The target is the Obg domain of the GTPase Obg from Nitrosococcus oceani. The binding site is made almost entirely of loops, rich in arginine and glycine, and the minibinder starts as a 63-residue, three-helix design that meets them with its first and third helices.

Target sequence: MKFIDEAIIKVQAGAGGHGCLSFRREKFIPFGGPDGGDGGNGGSIYLIADKNINTLVDFRHQHHFRARRGENGRGRLQTGKSSEDIYIPVPLGTEAWEAETGELLGDLTRPGQTLLVAKGGAHGLGNARFKSSTNRAPRKTTQGKPGEERTLRLELKLL

Starting binder: MTEAEGNEYIRQMNEADKAGSAAAFRAVLRDMLRQLAADGESREIILLVYDLYMDQVEELEAQ

Structure prediction before any mutation:
Amino acid sequence: MKFIDEAIIKVQAGAGGHGCLSFRREKFIPFGGPDGGDGGNGGSIYLIADKNINTLVDFRHQHHFRARRGENGRGRLQTGKSSEDIYIPVPLGTEAWEAETGELLGDLTRPGQTLLVAKGGAHGLGNARFKSSTNRAPRKTTQGKPGEERTLRLELKLL
Amino acid sequence: MTEAEGNEYIRQMNEADKAGSAAAFRAVLRDMLRQLAADGESREIILLVYDLYMDQVEELEAQ
């Protein structure tokens, strides 16, 4: 038998945190220069080949994996903390397919091999980034970007 | 609203997000917006702050 096991899982990477609107001394009052910090990046999701895992049976409950959002930035140029990535252990010989498109994302054949399956969202920019000679007290920030969301079809190929 | 007060609101929002609590996040955002209004902040800035953080409330509520 070439195929023994398959599973469908949903993966949701974290969104980036927002940039901050801040000014020195009092937030949102342009007495001093802008000092809003950037957000942190959202967590990404990987598969990782683990020689000690031999089946996809735990995934048959249609498991959802969700990485955390990056922190929002704060004043005093404080960058929000980026969130940790999630590594989902799978057996050696696991293939990962994007279920909606049918695209092969990768094949996990070596112990410790990783495959990125959902990328975390990029952080937003704080207002400090928008200071210029013509706008010394910018009120502009950007939002963090959404993280990737995918439905994966996992196939375990054993002899 | 002072810079220190604003940073404390944002810290509390970051903690509410970590806890997965839309209710806590919304409560902190509401308090922040109310203080901005009480301090006489412009409507433009209040709406910008609302728009910036409200999408995160919606994301938490969808979980």

All structures and binding effects described here are computed, not measured in an experiment. Each variant is built on the running best, initially the starting binder, and residues belong to the binder unless marked as the target's.

## Variant 1: positions 7, 52 and 56

With Asn7 to Asp, Leu52 to His and Gln56 to Trp, predicted affinity is much lower. Originally, Asn7 hydrogen-bonds to the backbone of target Gly75, Leu52 rests against target His18, and Gln56 hydrogen-bonds to target Asn72. The variant cannot be placed reliably, so the damage cannot be traced to any one contact.

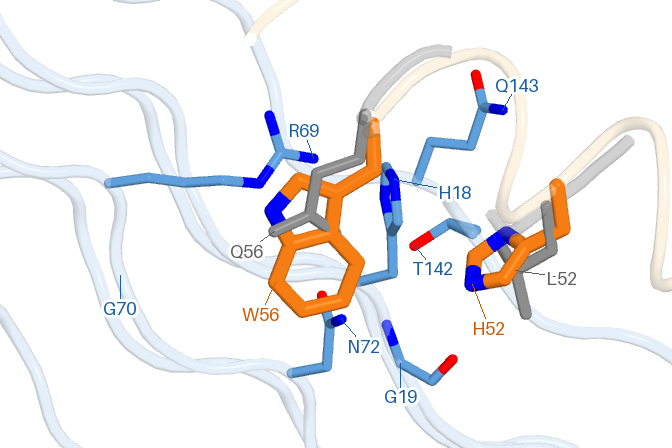
Leu52 to His and Gln56 to Trp overlaid on the earlier pose, with old side chains gray, new ones orange, and target residues including His18, Arg69 and Asn72 blue. The close-ups each come from a single predicted structure, whose polar contacts are dashed; only those that persist from model to model count as bonds in the text.

## Variant 2: position 45

Computed binding goes down when Ile45 changes to Asn. On helix 3, Ile45 sits against target Leu21 and Arg139. The new pose is uncertain, but a polar amide is probably a poor partner for leucine and the hydrocarbon stem of arginine.

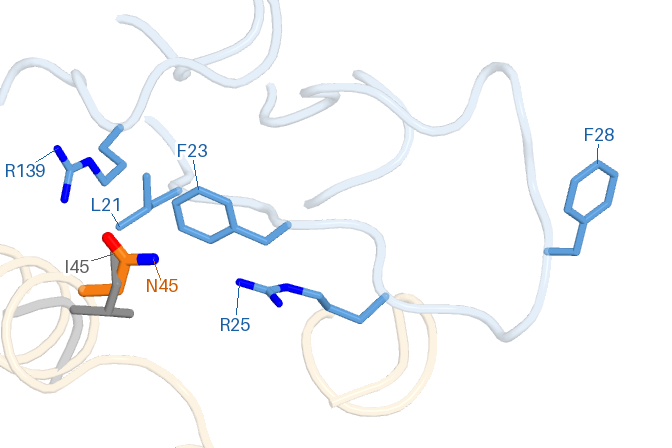
Ile45 to Asn beside target Leu21, Phe23 and Arg139.

## Variant 3: positions 14, 36 and 45

Asn14 to Gln, Leu36 to Tyr and Ile45 to Val together lower predicted affinity. Asn14, on helix 1, hydrogen-bonds to the backbone of target Asn72, while Leu36, on helix 2, has no lasting target contact. A longer amide might overshoot that bond, and valine might cover less of target Leu21, though no dependable pose confirms either.

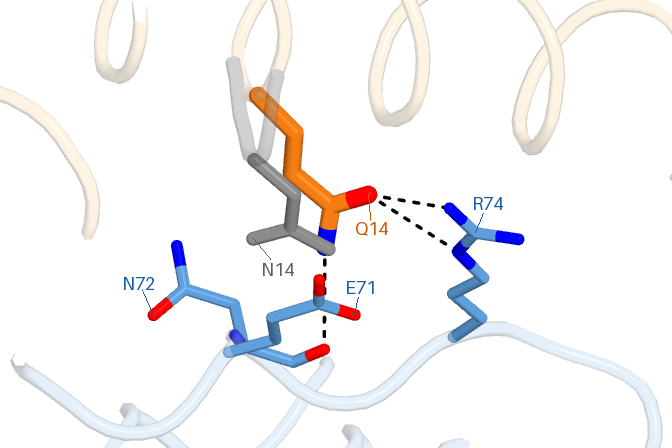
Asn14 to Gln near target Glu71, Asn72 and Arg74.

## Variant 4: positions 55 and 59

Pairing Asp55 to Leu with Glu59 to Ser sends computed binding sharply down. Asp55 hydrogen-bonds to target His18, and Glu59 forms salt bridges with target Arg66 and Arg69. The variant's placement is unclear, but stripping these acids from helix 3 plausibly weakens its attraction to a positive surface.

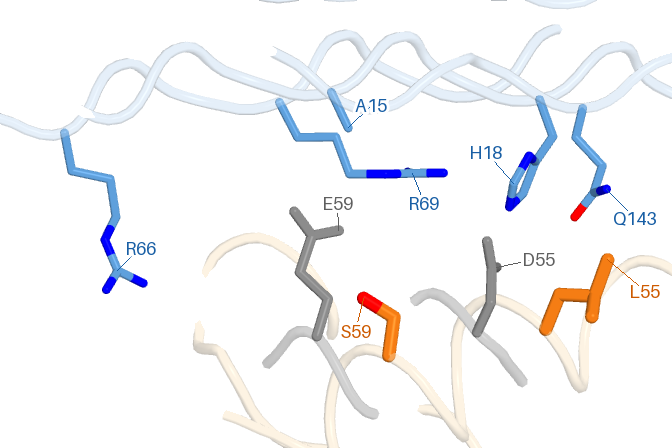
Asp55 to Leu and Glu59 to Ser with target His18, Arg66 and Arg69.

## Variant 5: positions 56 and 63

Predicted affinity is far lower after Gln56 to Trp and Gln63 to Trp. Gln56 lies along target Arg69 while bonding to target Asn72, and the terminal Gln63 touches target Arg66. Neither variant containing Trp56 yields a trustworthy pose, suggesting that the ring fits badly, although it is not tested alone.

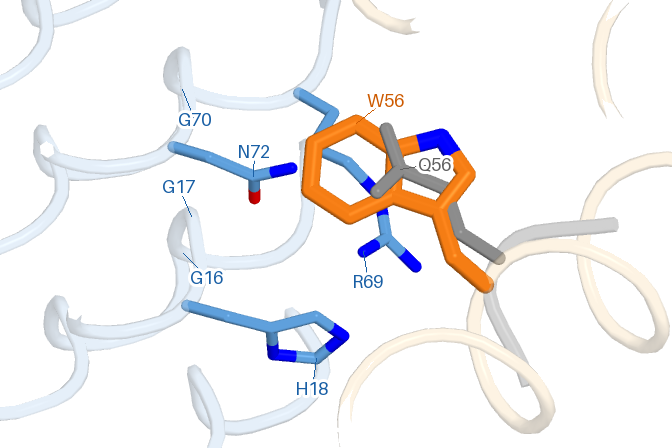
Gln56 to Trp among target His18, Arg69 and Asn72.

## Variant 6: position 52

Leu52 to Thr gives higher predicted affinity and becomes the running best. Threonine keeps leucine's packing and backbone hydrogen bond with target His18, and its backbone now also bonds to target Gln143. The smaller side chain may let helix 3 settle more snugly. Elsewhere, the backbone of Met1 gains a hydrogen bond to target Arg25.

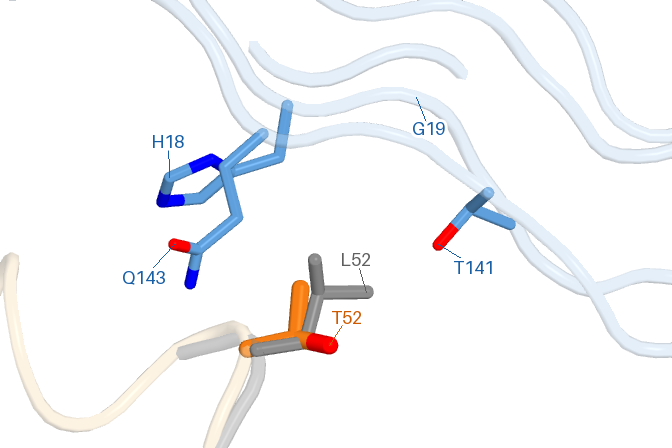
Leu52 to Thr beside target His18 and Gln143.

## Variant 7: positions 14, 17 and 52

Combining Asn14 to Gln, Asp17 to Phe and Thr52 to Ile takes computed binding down steeply. In the running best, these positions hydrogen-bond to target Asn72, Arg68 and His18 respectively, and their new contacts are unresolved. Gln14 again accompanies a loss, but either nonpolar replacement could be responsible too.

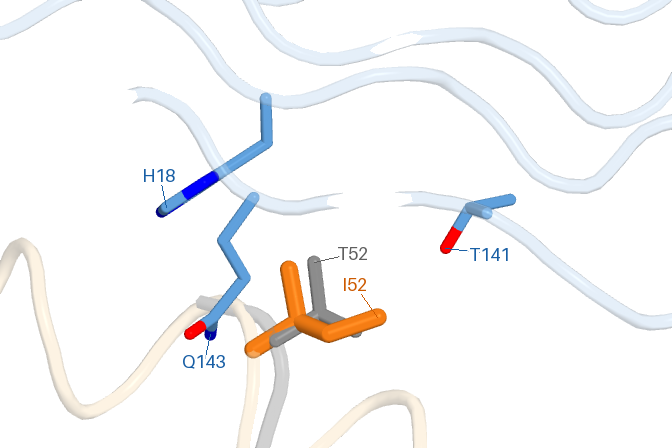
Thr52 to Ile overlaid on the earlier pose, near target His18, Thr141 and Gln143.

## Variant 8: positions 10 and 59

Ile10 to Val and Glu59 to Lys leave predicted affinity much lower. Ile10 leans on target Arg74, and Glu59 pairs with target Arg69. No clear pose emerges, but valine offers less packing surface, and lysine would turn a charge attraction into repulsion.

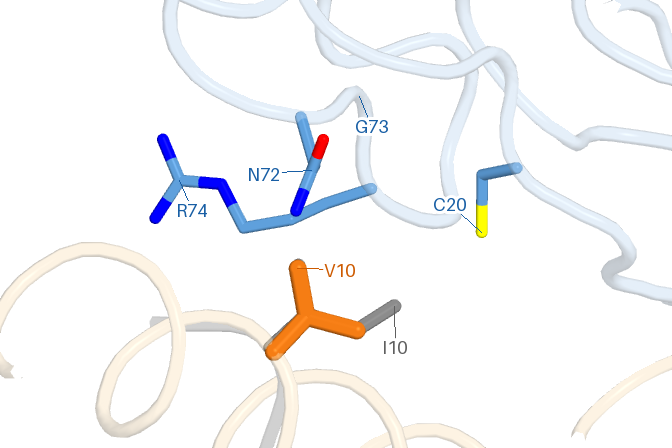
Ile10 to Val near target Asn72, Gly73 and Arg74.

## Variant 9: positions 3, 18 and 48

Computed binding goes far down with Glu3 to Val, Lys18 to Gln and Leu48 to Glu. Glu3 forms a salt bridge with target Arg76, as Lys18 does with target Glu71, while Leu48 only grazes target Leu21 and Arg139. The new arrangement is uncertain, but losing those bridges may outweigh any relief from Glu3's closeness to the like-charged target Glu26 and Asp35.

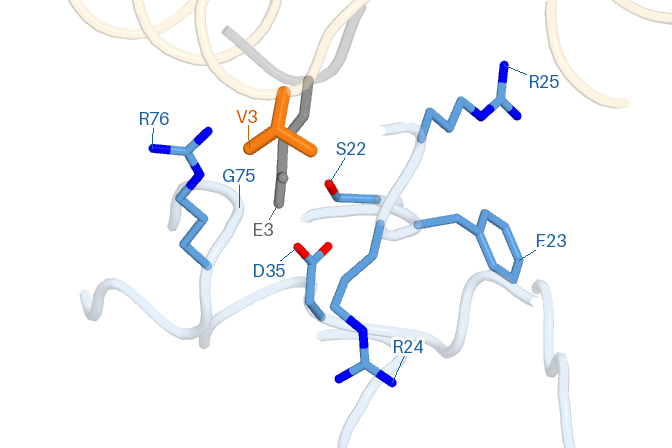
Glu3 to Val with target Ser22, Asp35 and Arg76.

## Variant 10: positions 18, 45 and 48

Lys18 to Ser, Ile45 to Leu and Leu48 to Val make predicted affinity much lower. Serine cannot keep the salt bridge to target Glu71, and the other substitutions reshape the surface facing target Leu21 and Arg139. With no reliable pose and everything changed at once, the cause stays open.

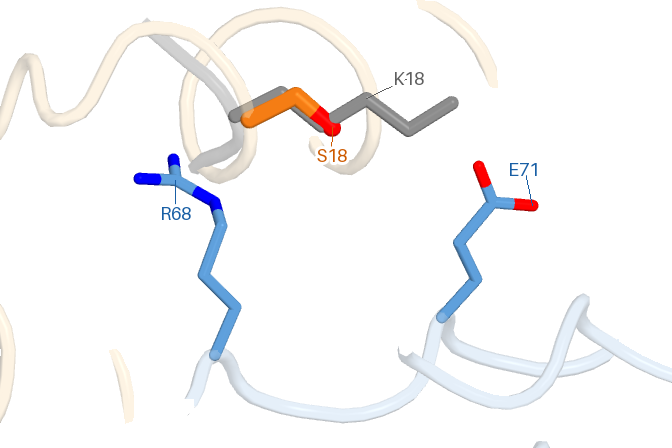
Lys18 to Ser beside target Arg68 and Glu71.

## Variant 11: positions 11, 18 and 29

With Arg11 to Lys, Lys18 to Tyr and Leu29 to Trp, computed binding goes up, and all three carry forward. Tyr18 retains the packing and backbone hydrogen bond with target Arg68 but gives up target Glu71, so that salt bridge appears dispensable. Position 11 still just brushes target Arg74, and position 29 remains off the interface. These contacts do not explain the gain.

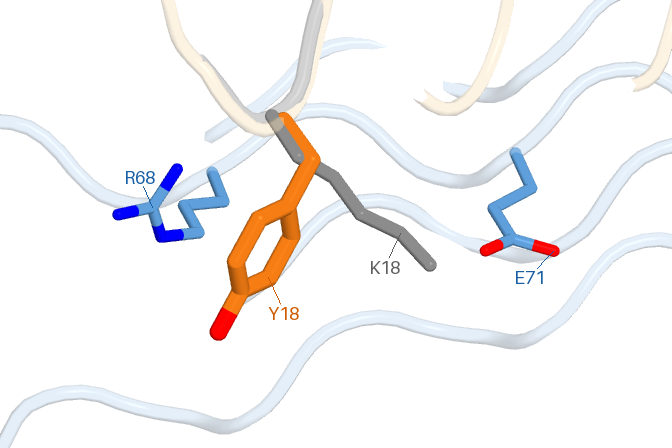
Lys18 to Tyr beside target Arg68 and Glu71.

## Variant 12: position 52

Changing Thr52 to Asn lowers predicted affinity greatly. Asparagine finds a hydrogen bond to the backbone of target Gly19, but loses threonine's backbone bonds to target His18 and Gln143. Both this position and Tyr53 stop packing against target His18. New contacts from Glu44 and Leu48 to target Arg139 apparently cannot compensate.

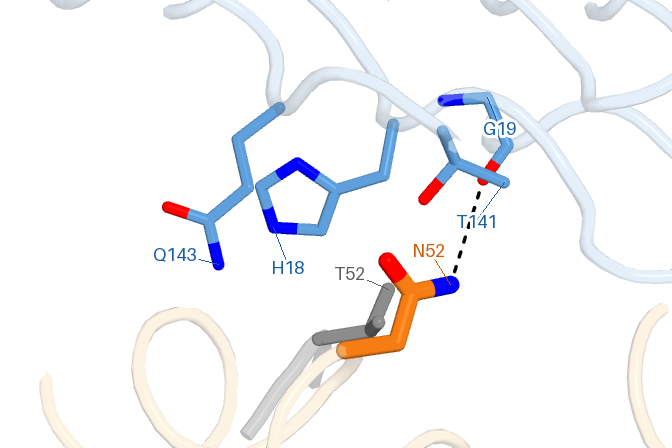
Thr52 to Asn with target His18, Gly19 and Gln143.

## Variant 13: positions 14 and 45

Asn14 to His with Ile45 to Arg drives computed binding far down. Asn14 bonds to both the backbone and side chain of target Asn72, which a ring may struggle to reproduce. Arg45 would bring positive charge toward target Arg139, though the variant's actual placement is unresolved.

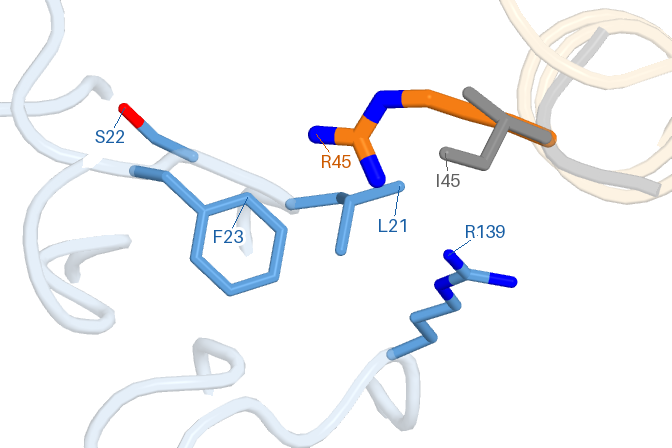
Ile45 to Arg overlaid on the earlier pose, near target Leu21 and Arg139.

## Variant 14: positions 42, 53 and 56

Predicted affinity is much lower with Ser42 to Tyr, Tyr53 to Phe and Gln56 to Asp. The loop residue Ser42 skims target Arg139, Tyr53 nestles against target His18 and Asn72, and Gln56 bonds to that same asparagine. Aspartate may be too short to do so, but there is no firm pose, and the effects cannot be separated.

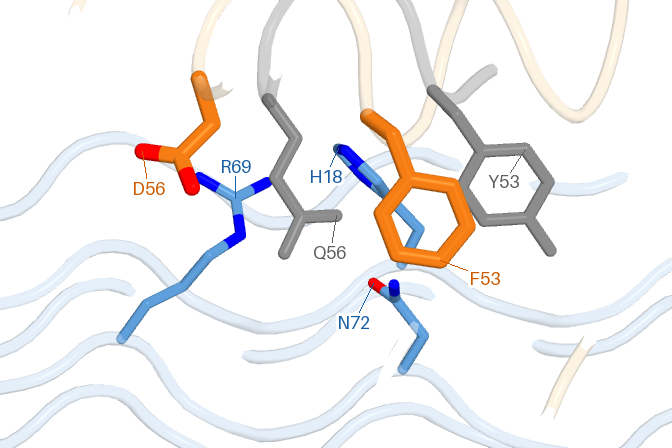
Gln56 to Asp and Tyr53 to Phe overlaid on the earlier pose, with target His18, Arg69 and Asn72.

## Variant 15: positions 47 and 48

Leu47 to Gln and Leu48 to Lys bring higher predicted affinity, making this the running best. Lys48 keeps leucine's contact with target Leu21 and adds packing and a hydrogen bond to target Thr141, a job suited to its long stem and polar tip. Position 47 has no persistent target contact, so Lys48 is the likelier contributor, though untested alone. Meanwhile, Glu44 gains packing against target Arg139, and Asp51 loses its backbone bond to target Gln143.

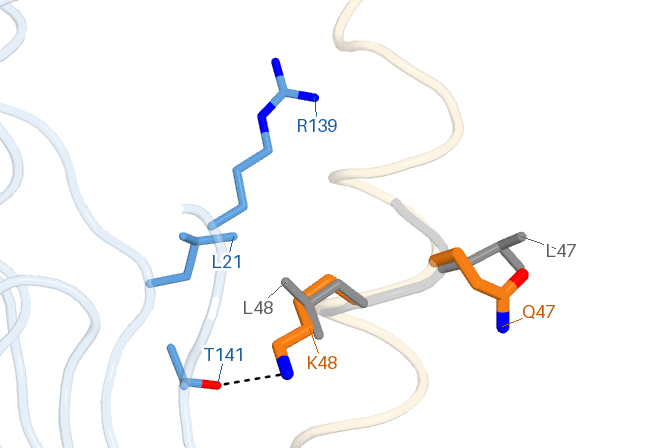
Leu48 to Lys and Leu47 to Gln with target Leu21, Arg139 and Thr141.

## Variant 16: position 45

On its own, Ile45 to Leu sends computed binding sharply down. Leucine loses target Leu21 and scarcely reaches target Arg139. Contacts shift elsewhere too: Glu3 and Glu41 lose bonds to target Arg25, while Met1 and Glu3 gain backbone bonds to target Arg24. Since leucine and isoleucine are isomers, shape seems to matter here as well as hydrophobicity.

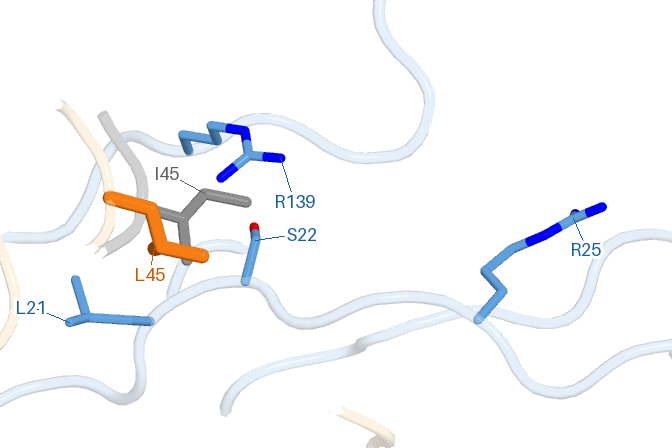
Ile45 to Leu near target Leu21, Arg25 and Arg139.

## Variant 17: positions 6, 27, 32 and 58

Computed binding goes up with Gly6 to Ser, Ala27 to Arg, Met32 to Trp and Glu58 to Arg, and all four are kept. None of these positions touches the target consistently, before or after, and Glu44 loses its packing against target Arg139. The contacts offer no explanation, although an effect on the binder's own fold is possible.

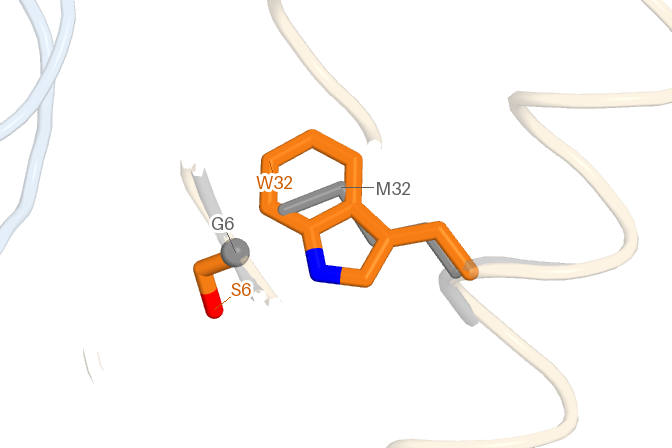
Gly6 to Ser and Met32 to Trp, with no target residue close enough to be drawn.

## What the target wants

Variant 17 is the overall best, combining its substitutions with those of variants 6, 11 and 15. Its predicted affinity is far higher than the starting binder's, and its interface is modelled with confidence.

Final binder: MTEAESNEYIKQMNEADYAGSAAAFRRVWRDWLRQLAADGESREIIQKVYDTYMDQVRELEAQ

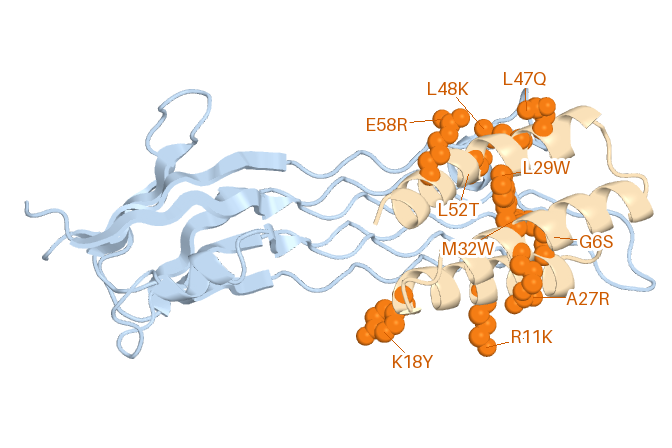
The whole final complex, with the target pale blue, the binder pale orange, and side chains that differ from the start as orange spheres.

The predictions favor a largely polar interface with a few closely fitted nonpolar contacts. On helix 1, that means an acid at position 3 for target Arg76, short amides at 7 and 14 for target Gly75 and Asn72, isoleucine at 10 against target Arg74, and a side chain such as tyrosine at 18 against target Arg68.

Helix 3 holds the clearest preferences, because they rest on single substitutions: isoleucine at 45 against target Leu21 and Arg139, and compact threonine at 52 beside target His18 and Gln143. Around them, the favored design uses Lys48 to reach target Thr141, Tyr53 and Gln56 to hold target Asn72, and acids at 41, 44, 55 and 59 to pair with the target's arginines.

The predictions argue against leucine or asparagine at 45 and asparagine at 52. On the weaker evidence of combined substitutions, they also discourage enlarging Asn14, replacing Gln56 with tryptophan or aspartate, and removing the acids that face this arginine-rich site.